# Substitutions in a minibinder against a Collinsella peptidase C39-like protein

The target is a peptidase C39-like domain-containing protein from Collinsella.

Target sequence: MPHIYQIDPAWSELPYAGGTIRQNACGPTCLTMVYIYKTGHTDMTPVDMCALSEAGNYAPTGATEWSFMTSGAWQLGLNGTQLYNDRDSMAQALRSGAPVIAAVRPGTFTNVGHYIVLYGIDDADQIGVYDPNSQSRSARRWGVVELLNEIEAMWAYY

Starting binder sequence: GDDDEEDEALLAALDGLSEEELEKLWKALLAAAQAVANSKDGANNPEAKALFRRLLRLYARIRYAWFLRFGREHHHHHHHHHHRRDGAQN

Predicted starting complex, target first:
């Protein structure tokens, strides 16, 4: 799984959704990571995913709509399957090797709302997270329950 | 790879275009990308998917070239609330 940051100076100050990629592009950045992992293609960056999102009007208010993770991703050959928000659904998807994009409410990751990538689950039910806005939150593993407490919705990419 | 070298040559060639010429060009590329995405075979044809991605990448690069030359003057740092609807995140 590539780790890609919305805060990378290569694109962080470029416009997205009425602000900058740094401010608003966690969704497109998460989809970039999933795209590269699932397809093996390296031809797209967060800049290109932001262009996809704006072209489809997935961020009319500055926030990236959840439909970007399904209808938007489908345009790239990615089939996002919304999971039930529970332990068995999350663990089953991750154990199958499917990456998961999670929309999180205000809490540990964000004060306003955010997207993160979940990848892998070990024998101790600890989950890898790539947070497009934080190296430190990406450098640790997270428990299933502590993630579920903050997840509003999530999509697996089988 | 080869796409990176083409991107650099493209960005250099765009330097000579006016703001209006760049806007016309990326609008045309976006329309072409949408036409490919809406084609009968677009969703299930790998070649159509690849064409869509190529058109989208060109569109994005031209908008980036436009922003670097003209967009910074129009981009004010105005504070505004992020209005997050249910079903969206920042």
């Amino acid at each position: 799984m590539p780790h890609i940051y919305q805060i990378d100076p290569a694109w962080s100050e470029l416009p997205y959704a009425g602000g900058t990629i740094r401010q608003n592009a966690c969704g497109p950045t998460c989809l970039t990571m999933v795209y590269i992992y699932k397809t093996g293609h390296t031809d797209m960056t967060p800049v290109d995913m932001c262009a996809l999102s704006e072209a489809g009007n997935y961020a009319p208010t500055g926030a990236t709509e959840w439909s970007f993770m399904t209808s938007g991703a489908w345009q790239l050959g990615l089939n996002g399957t919304q999971l039930y928000n529970d332990r068995d659904s999350m663990a089953q998807a991750l154990r199958s090797g499917a990456p998961v994009i999670a929309a999180v409410r205000p809490g540990t990751f964000t004060n306003v709302g955010h997207y993160i990538v979940l990848y892998g689950i070990d024998d101790a039910d600890q989950i890898g997270v790539y947070d497009p806005n934080s190296q430190s939150r990406s450098a640790r593993r997270w428990g299933v329950v502590e993630l579920l407490n903050e997840i509003e919705a999530m999509w697996a990419y089988y | 790879g080869d796409d990176d070298e083409e991107d650099e040559a493209l960005l250099a060639a765009l330097d000579g275009l006016s703001e209006e010429e760049l806007e016309k060009l990326w609008k045309a590329l976006l329309a072409a990308a949408q036409a490919v995405a809406n084609s009968k075979d677009g969703a299930n044809n790998p070649e159509a998917k690849a064409l869509f991605r190529r058109l989208l990448r060109l569109y994005a690069r031209i908008r980036y070239a436009w922003f670097l030359r003209f967009g910074r003057e129009h981009h004010h740092h105005h504070h505004h609330h992020h209005h997050r609807r249910d079903g969206a995140q920042n």

All structures and binding outcomes here are computed predictions, and none is an experimental measurement.

## 1. R53H

R53H, in the binder's third helix, is predicted to bind much more weakly than the starting design. The arginine hydrogen-bonds to target Y35, forms a salt bridge with D43 and lies against Y35, M44 and L76. Histidine is shorter and mostly uncharged, so it probably cannot supply the same reach and charge. This remains an inference, since the mutant has no reliably modelled binding position. The starting design stays as the incumbent, the best design so far.

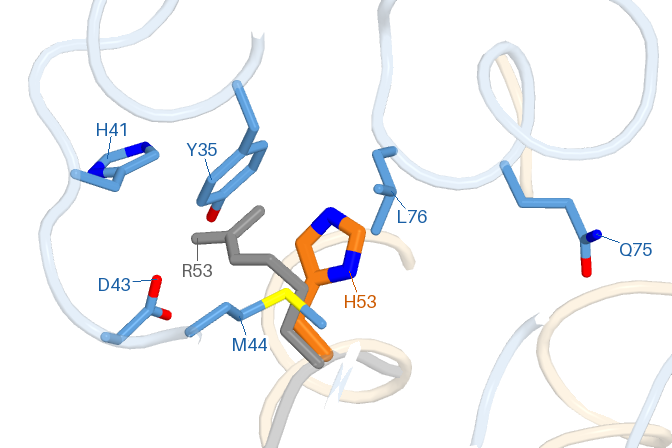
R53H laid onto the earlier design's pose near target Y35, D43, M44 and L76, with the old side chain gray, the new one orange and target residues blue. In every panel, a dashed line is a polar contact in that particular model; the text follows the consensus of the predictions, so the two can differ.

## 2. L56I

One turn further along helix 3, L56I is expected to enhance affinity. Leucine and isoleucine both rest against target A51 and L52, so the contact partners do not explain the gain. Isoleucine branches closer to the backbone and may fit this nonpolar stretch of target helix more snugly. The mutant becomes the incumbent.

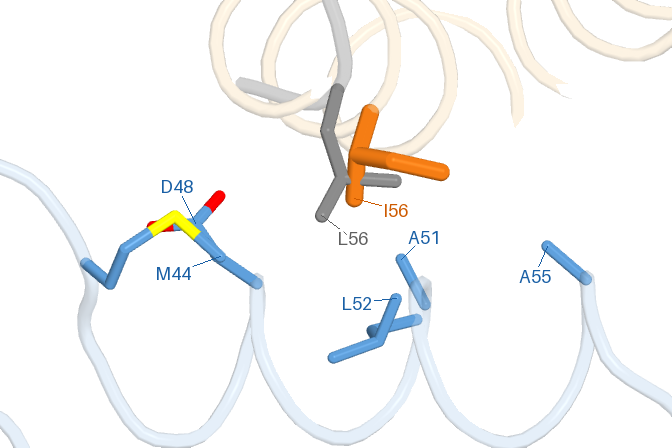
L56I beside target M44, D48, A51, L52 and A55.

## 3. F67Y

F67Y, also in helix 3, is predicted to be harmless but no better than the incumbent. Either aromatic ring sits against P15 in a target loop. Proline makes a good packing partner for a flat ring, and the added hydroxyl finds no hydrogen bond on the target. F67 stays.

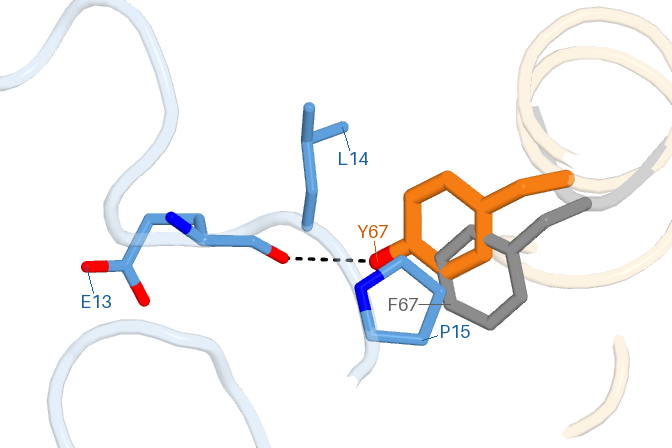
F67Y next to target E13, L14 and P15.

## 4. A88I

In the binder's C-terminal tail, A88I leaves predicted affinity about where it was. Alanine lies against target A63 and E65, whereas isoleucine only grazes Q23, N24 and V112. The neighbouring binder residue Q89 also loses its packing with target A103, G113 and H114. The tail seems to accommodate the bulk by rearranging, with no net benefit, and the substitution is dropped.

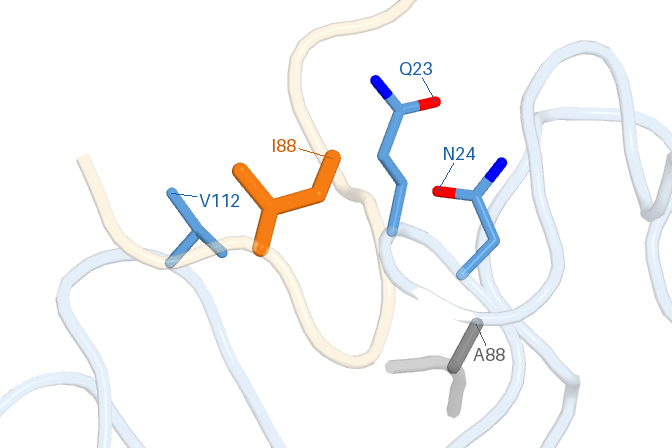
A88I near target Q23, N24 and V112, with the old binder laid onto the new pose.

## 5. Q34M/H79V

The double mutant Q34M/H79V is expected to bind about as well as the incumbent. Position 34, in helix 2, just brushes target A55 as either glutamine or methionine. Position 79, in the tail, has no lasting target contact before or after. Extra hydrophobicity probably offers little where there is so little surface to bury. Neither substitution is kept.

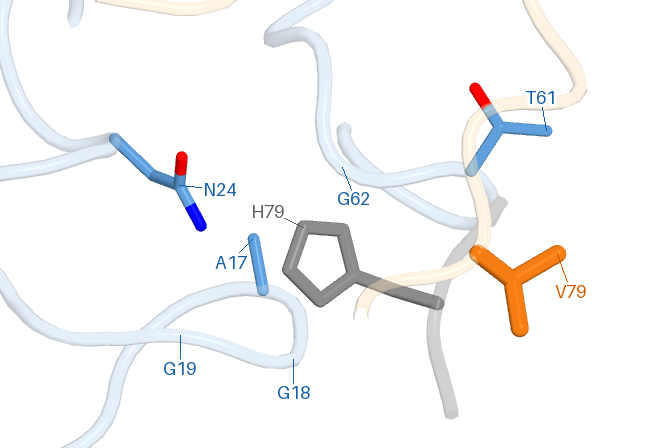
H79V with target A17, G18, G19, N24, T61 and G62.

## 6. H83N

Predicted binding is essentially unchanged by H83N. Neither side chain at this tail position holds on to the target, but contacts further along move. Binder D86 gains a backbone hydrogen bond with target W66, and binder A88 meets target H114 and Y115, while binder Q89 leaves target A103, G113 and H114. The tail may have several comparable ways to settle. The incumbent stands.

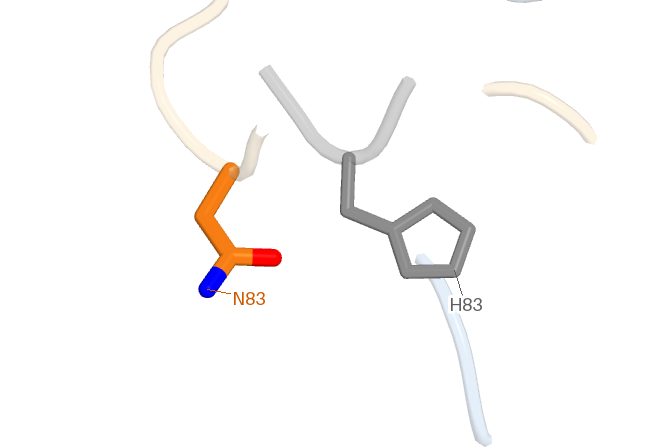
H83N with the old binder laid onto the new pose and no target residue close enough to draw.

## 7. R84M

R84M is predicted to be neutral. In the starting design this tail arginine bonds to the target's V112 backbone and pairs with E152, but in the incumbent it has no persistent contact. Methionine therefore displaces no stable interaction, and its new packing against target T61 apparently adds little. R84 is retained.

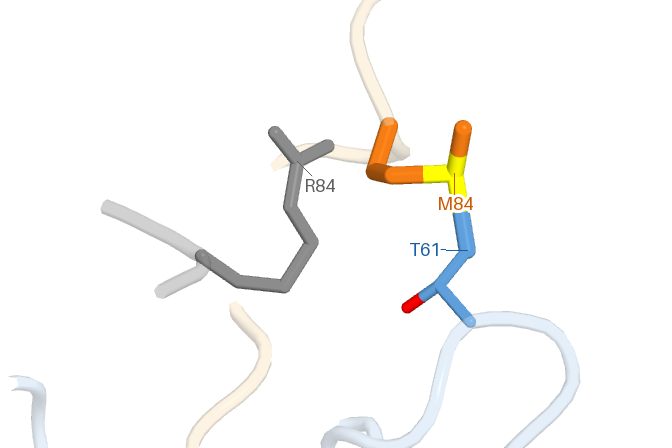
R84M beside target T61, with the old binder laid onto the new pose.

## 8. I56V/A88L

Together, I56V and A88L are expected to reduce affinity. The smaller valine in helix 3 keeps target L52 but loses A51. In the tail, leucine gives up alanine's packing on target A63 and E65 for glancing contact with E65 and W66. The binder shifts, and its R57 loses packing with target D48, as does its Q89 with target A103 and G113.

Because A88I alone is tolerated, underfilling position 56 is a plausible cause, but neither substitution is tested separately. Both are rejected.

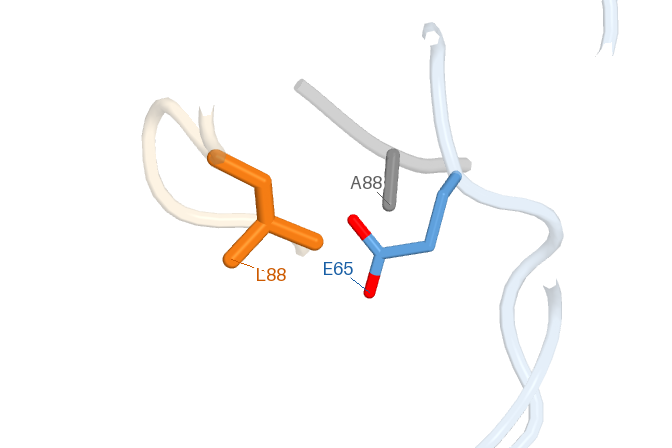
A88L near target E65, with the old binder laid onto the new pose.

## 9. R57H/Q89H

The mutant R57H/Q89H is predicted to bind more weakly. In helix 3, R57 hydrogen-bonds to the target's D43 backbone and lies along D43, M44 and D48, while histidine only skims the two aspartates. In the tail, H89 preserves glutamine's backbone bond with target T64, its hydrogen bond to E152 and its packing on A103, G113, H114 and Y115. However, the hydrogen bonds to W66 and the V104 backbone disappear. Binder N90 picks up contact with target N24.

A rigid imidazole may be a poor stand-in for a flexible arm with a polar tip at either site, though the loss cannot be assigned to one of them. The incumbent is unchanged.

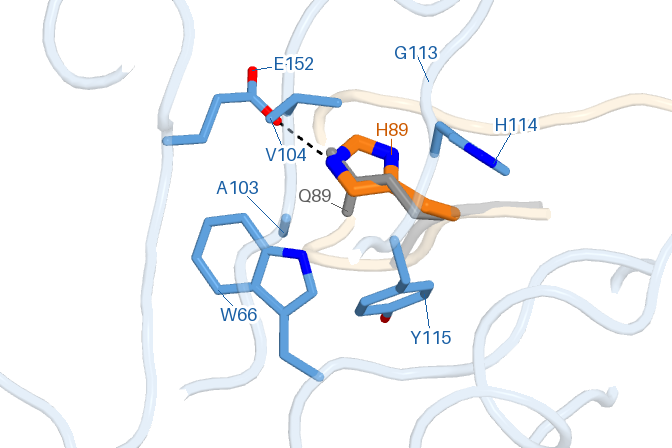
Q89H among target W66, A103, V104, G113, H114, Y115 and E152.

## 10. A43M/N90H

No appreciable change in affinity is expected from A43M/N90H. In the loop before helix 3, methionine extends alanine's contact with target W74 to include Q75. At the C terminus, histidine trades asparagine's packing on target A63 for faint contact with V112 and G113. The effects could both be small or could cancel, and neither substitution is carried forward.

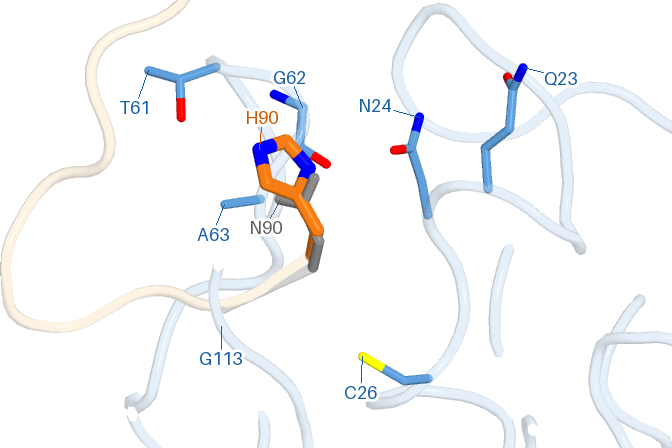
N90H near target N24, C26, G62, A63 and G113.

## 11. N90L

On its own, N90L is predicted to be harmless, without being helpful. Leucine keeps the contact with target A63 and adds V112. These nonpolar partners suit it, but the last residue of a chain is often mobile, which may limit the value of the extra packing. N90 stays.

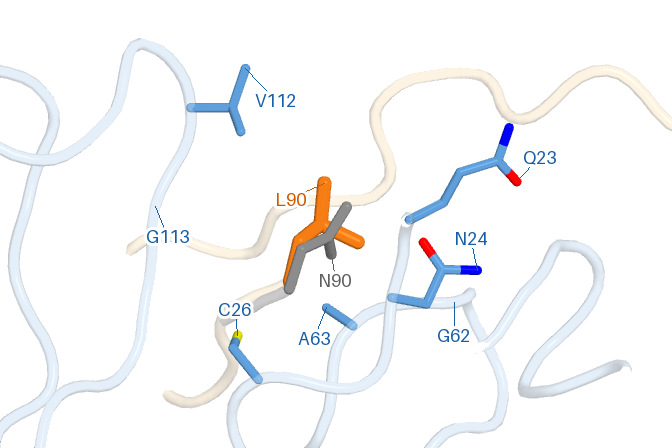
N90L near target N24, C26, A63, V112 and G113.

## 12. G42L/K49R

With G42L/K49R, the binder is predicted to bind more tightly. G42, in the loop before helix 3, has no steady target contact, and leucine provides a side chain that rests on target Q75. In helix 3, K49 hydrogen-bonds to the target's W74 backbone and touches G77. Arginine gives up that bond but lies across both L76 and G77. Elsewhere, binder A43 loosens from target W74, and binder R84 regains its bond to the target's V112 backbone.

Broader coverage of this target helix end could explain the gain, although the credit belongs to the pair. Both substitutions join I56 in the new incumbent.

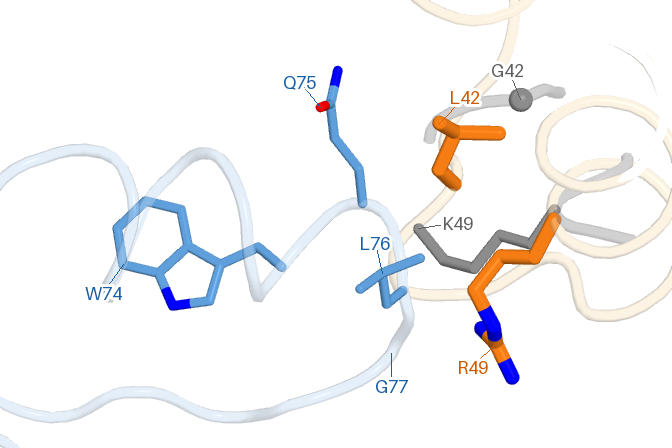
G42L and K49R beside target W74, Q75, L76 and G77.

## 13. Y59W/D86M

Y59W/D86M is expected to match the incumbent's affinity. In helix 3, the larger tryptophan spreads from tyrosine's partner, target A51, onto E54 and A55. In the tail, D86 has no stable contact, whereas methionine lies against target W66 and shares a backbone hydrogen bond with it.

The binder repositions, adding packing between its R53 and target D43, and its A88 engages target T64 and G113. However, binder R84 releases target V112 and E152, and binder G87 loses its backbone bond to W66. Gains and losses may balance, and the pair is not adopted.

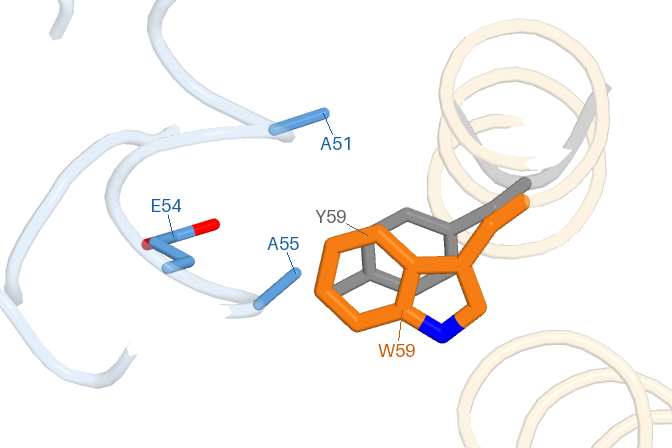
Y59W against target A51, E54 and A55.

## 14. A43P/H76R

The predicted effect of A43P/H76R is negligible. Proline in the loop restores packing against target W74, which alanine now only brushes, and binder R53 gains packing with target D43. Tail position 76 makes no lasting contact as histidine or arginine. As with A43M/N90H, fuller contact near W74 comes with no clear advantage, so the incumbent remains.

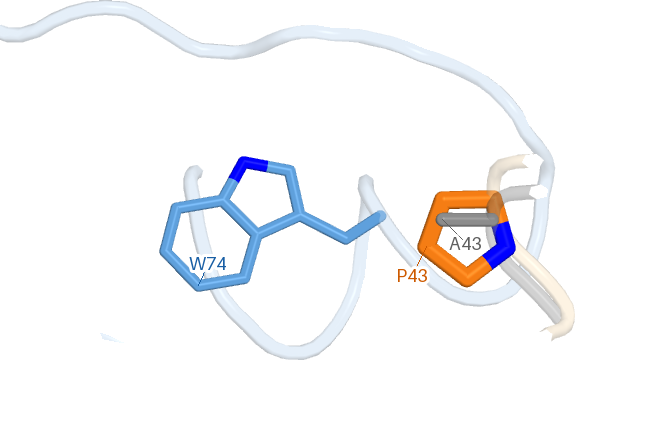
A43P next to target W74.

## 15. Y64R/A88G

Combining Y64R with A88G is predicted to be harmless overall. Arginine in helix 3 packs against target L14 as tyrosine does, presumably through its hydrocarbon stem. Glycine removes the tail's small contact with target A63 and E65. Binder R84 loses its bonds to target V112 and E152, and binder R85 its salt bridge with target E65, while binder R49 gains target Q75. These tail contacts seem dispensable here, but nothing improves and both substitutions are dropped.

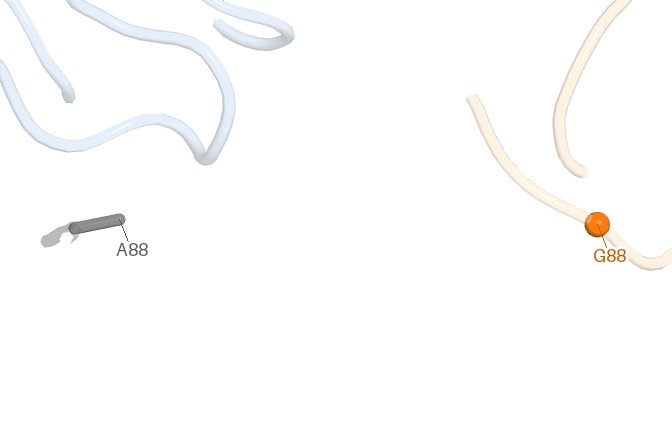
A88G with the old binder laid onto the new pose and no target residue near enough to draw.

## 16. D86M

D86M alone is expected to make little difference to affinity. Methionine again lies against target W66, where aspartate has no steady contact, and the pose again shifts. Binder N90 gains backbone hydrogen bonds with target A25 and C26. As in mutant 13, binder R84 loses target V112 and E152, and binder G87 its bond to W66, so D86M is enough to cause those losses. The incumbent is kept.

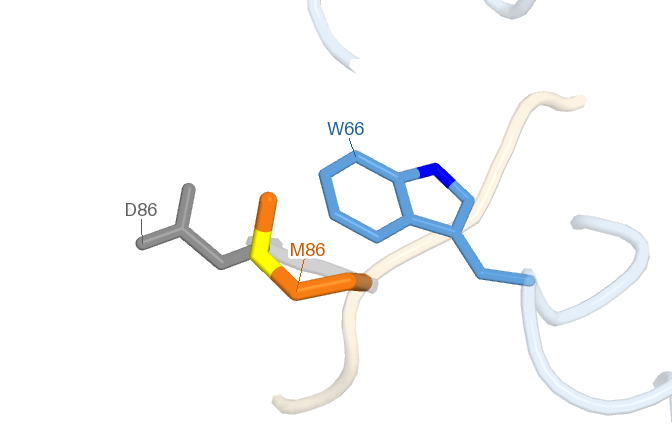
D86M beside target W66.

## The final design and what the target wants

The best design is mutant 12, carrying G42L/K49R/L56I. It has a confidently modelled interface and is predicted to bind much more tightly than the starting design.

Final binder sequence: GDDDEEDEALLAALDGLSEEELEKLWKALLAAAQAVANSKDLANNPEARALFRRLIRLYARIRYAWFLRFGREHHHHHHHHHHRRDGAQN

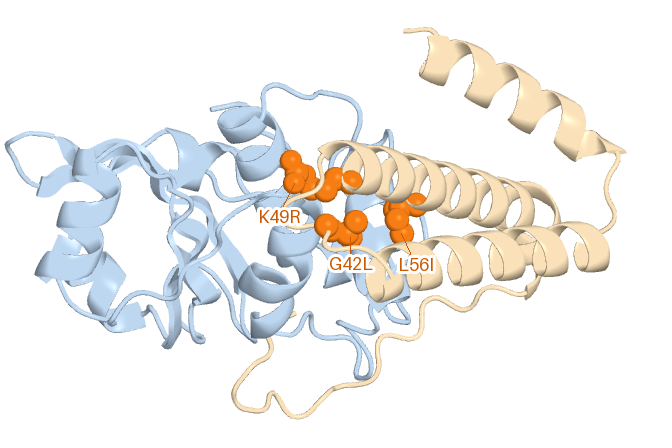
The whole final complex, with the target pale blue, the binder pale orange and side chains that differ from the start as orange spheres.

The predictions favor an interface built on binder helix 3. Its nonpolar center places F52 against target L52 and Q75, and I56 against A51 and L52, with isoleucine preferred to leucine. Beside it, long, positively charged side chains suit the acidic surface: binder R53 reaches target Y35 and D43, R57 spans D43 to D48, and R61 and R63 pair with D48 and E54. Of these arginines, R53 has the clearest support, and the last two are untested. Binder L42 and R49 are favored together over target Q75 to G77, while either phenylalanine or tyrosine at binder position 67 suits target P15.

In the tail, Q89 offers an amide that bonds to target W66, V104 and E152 while packing near H114 and Y115. Other tail positions tolerate varied side chains, and added hydrophobic bulk there tends to exchange contacts without improving predicted binding. The predictions argue most strongly against histidine at 53, and also against the pairs R57H/Q89H and I56V/A88L.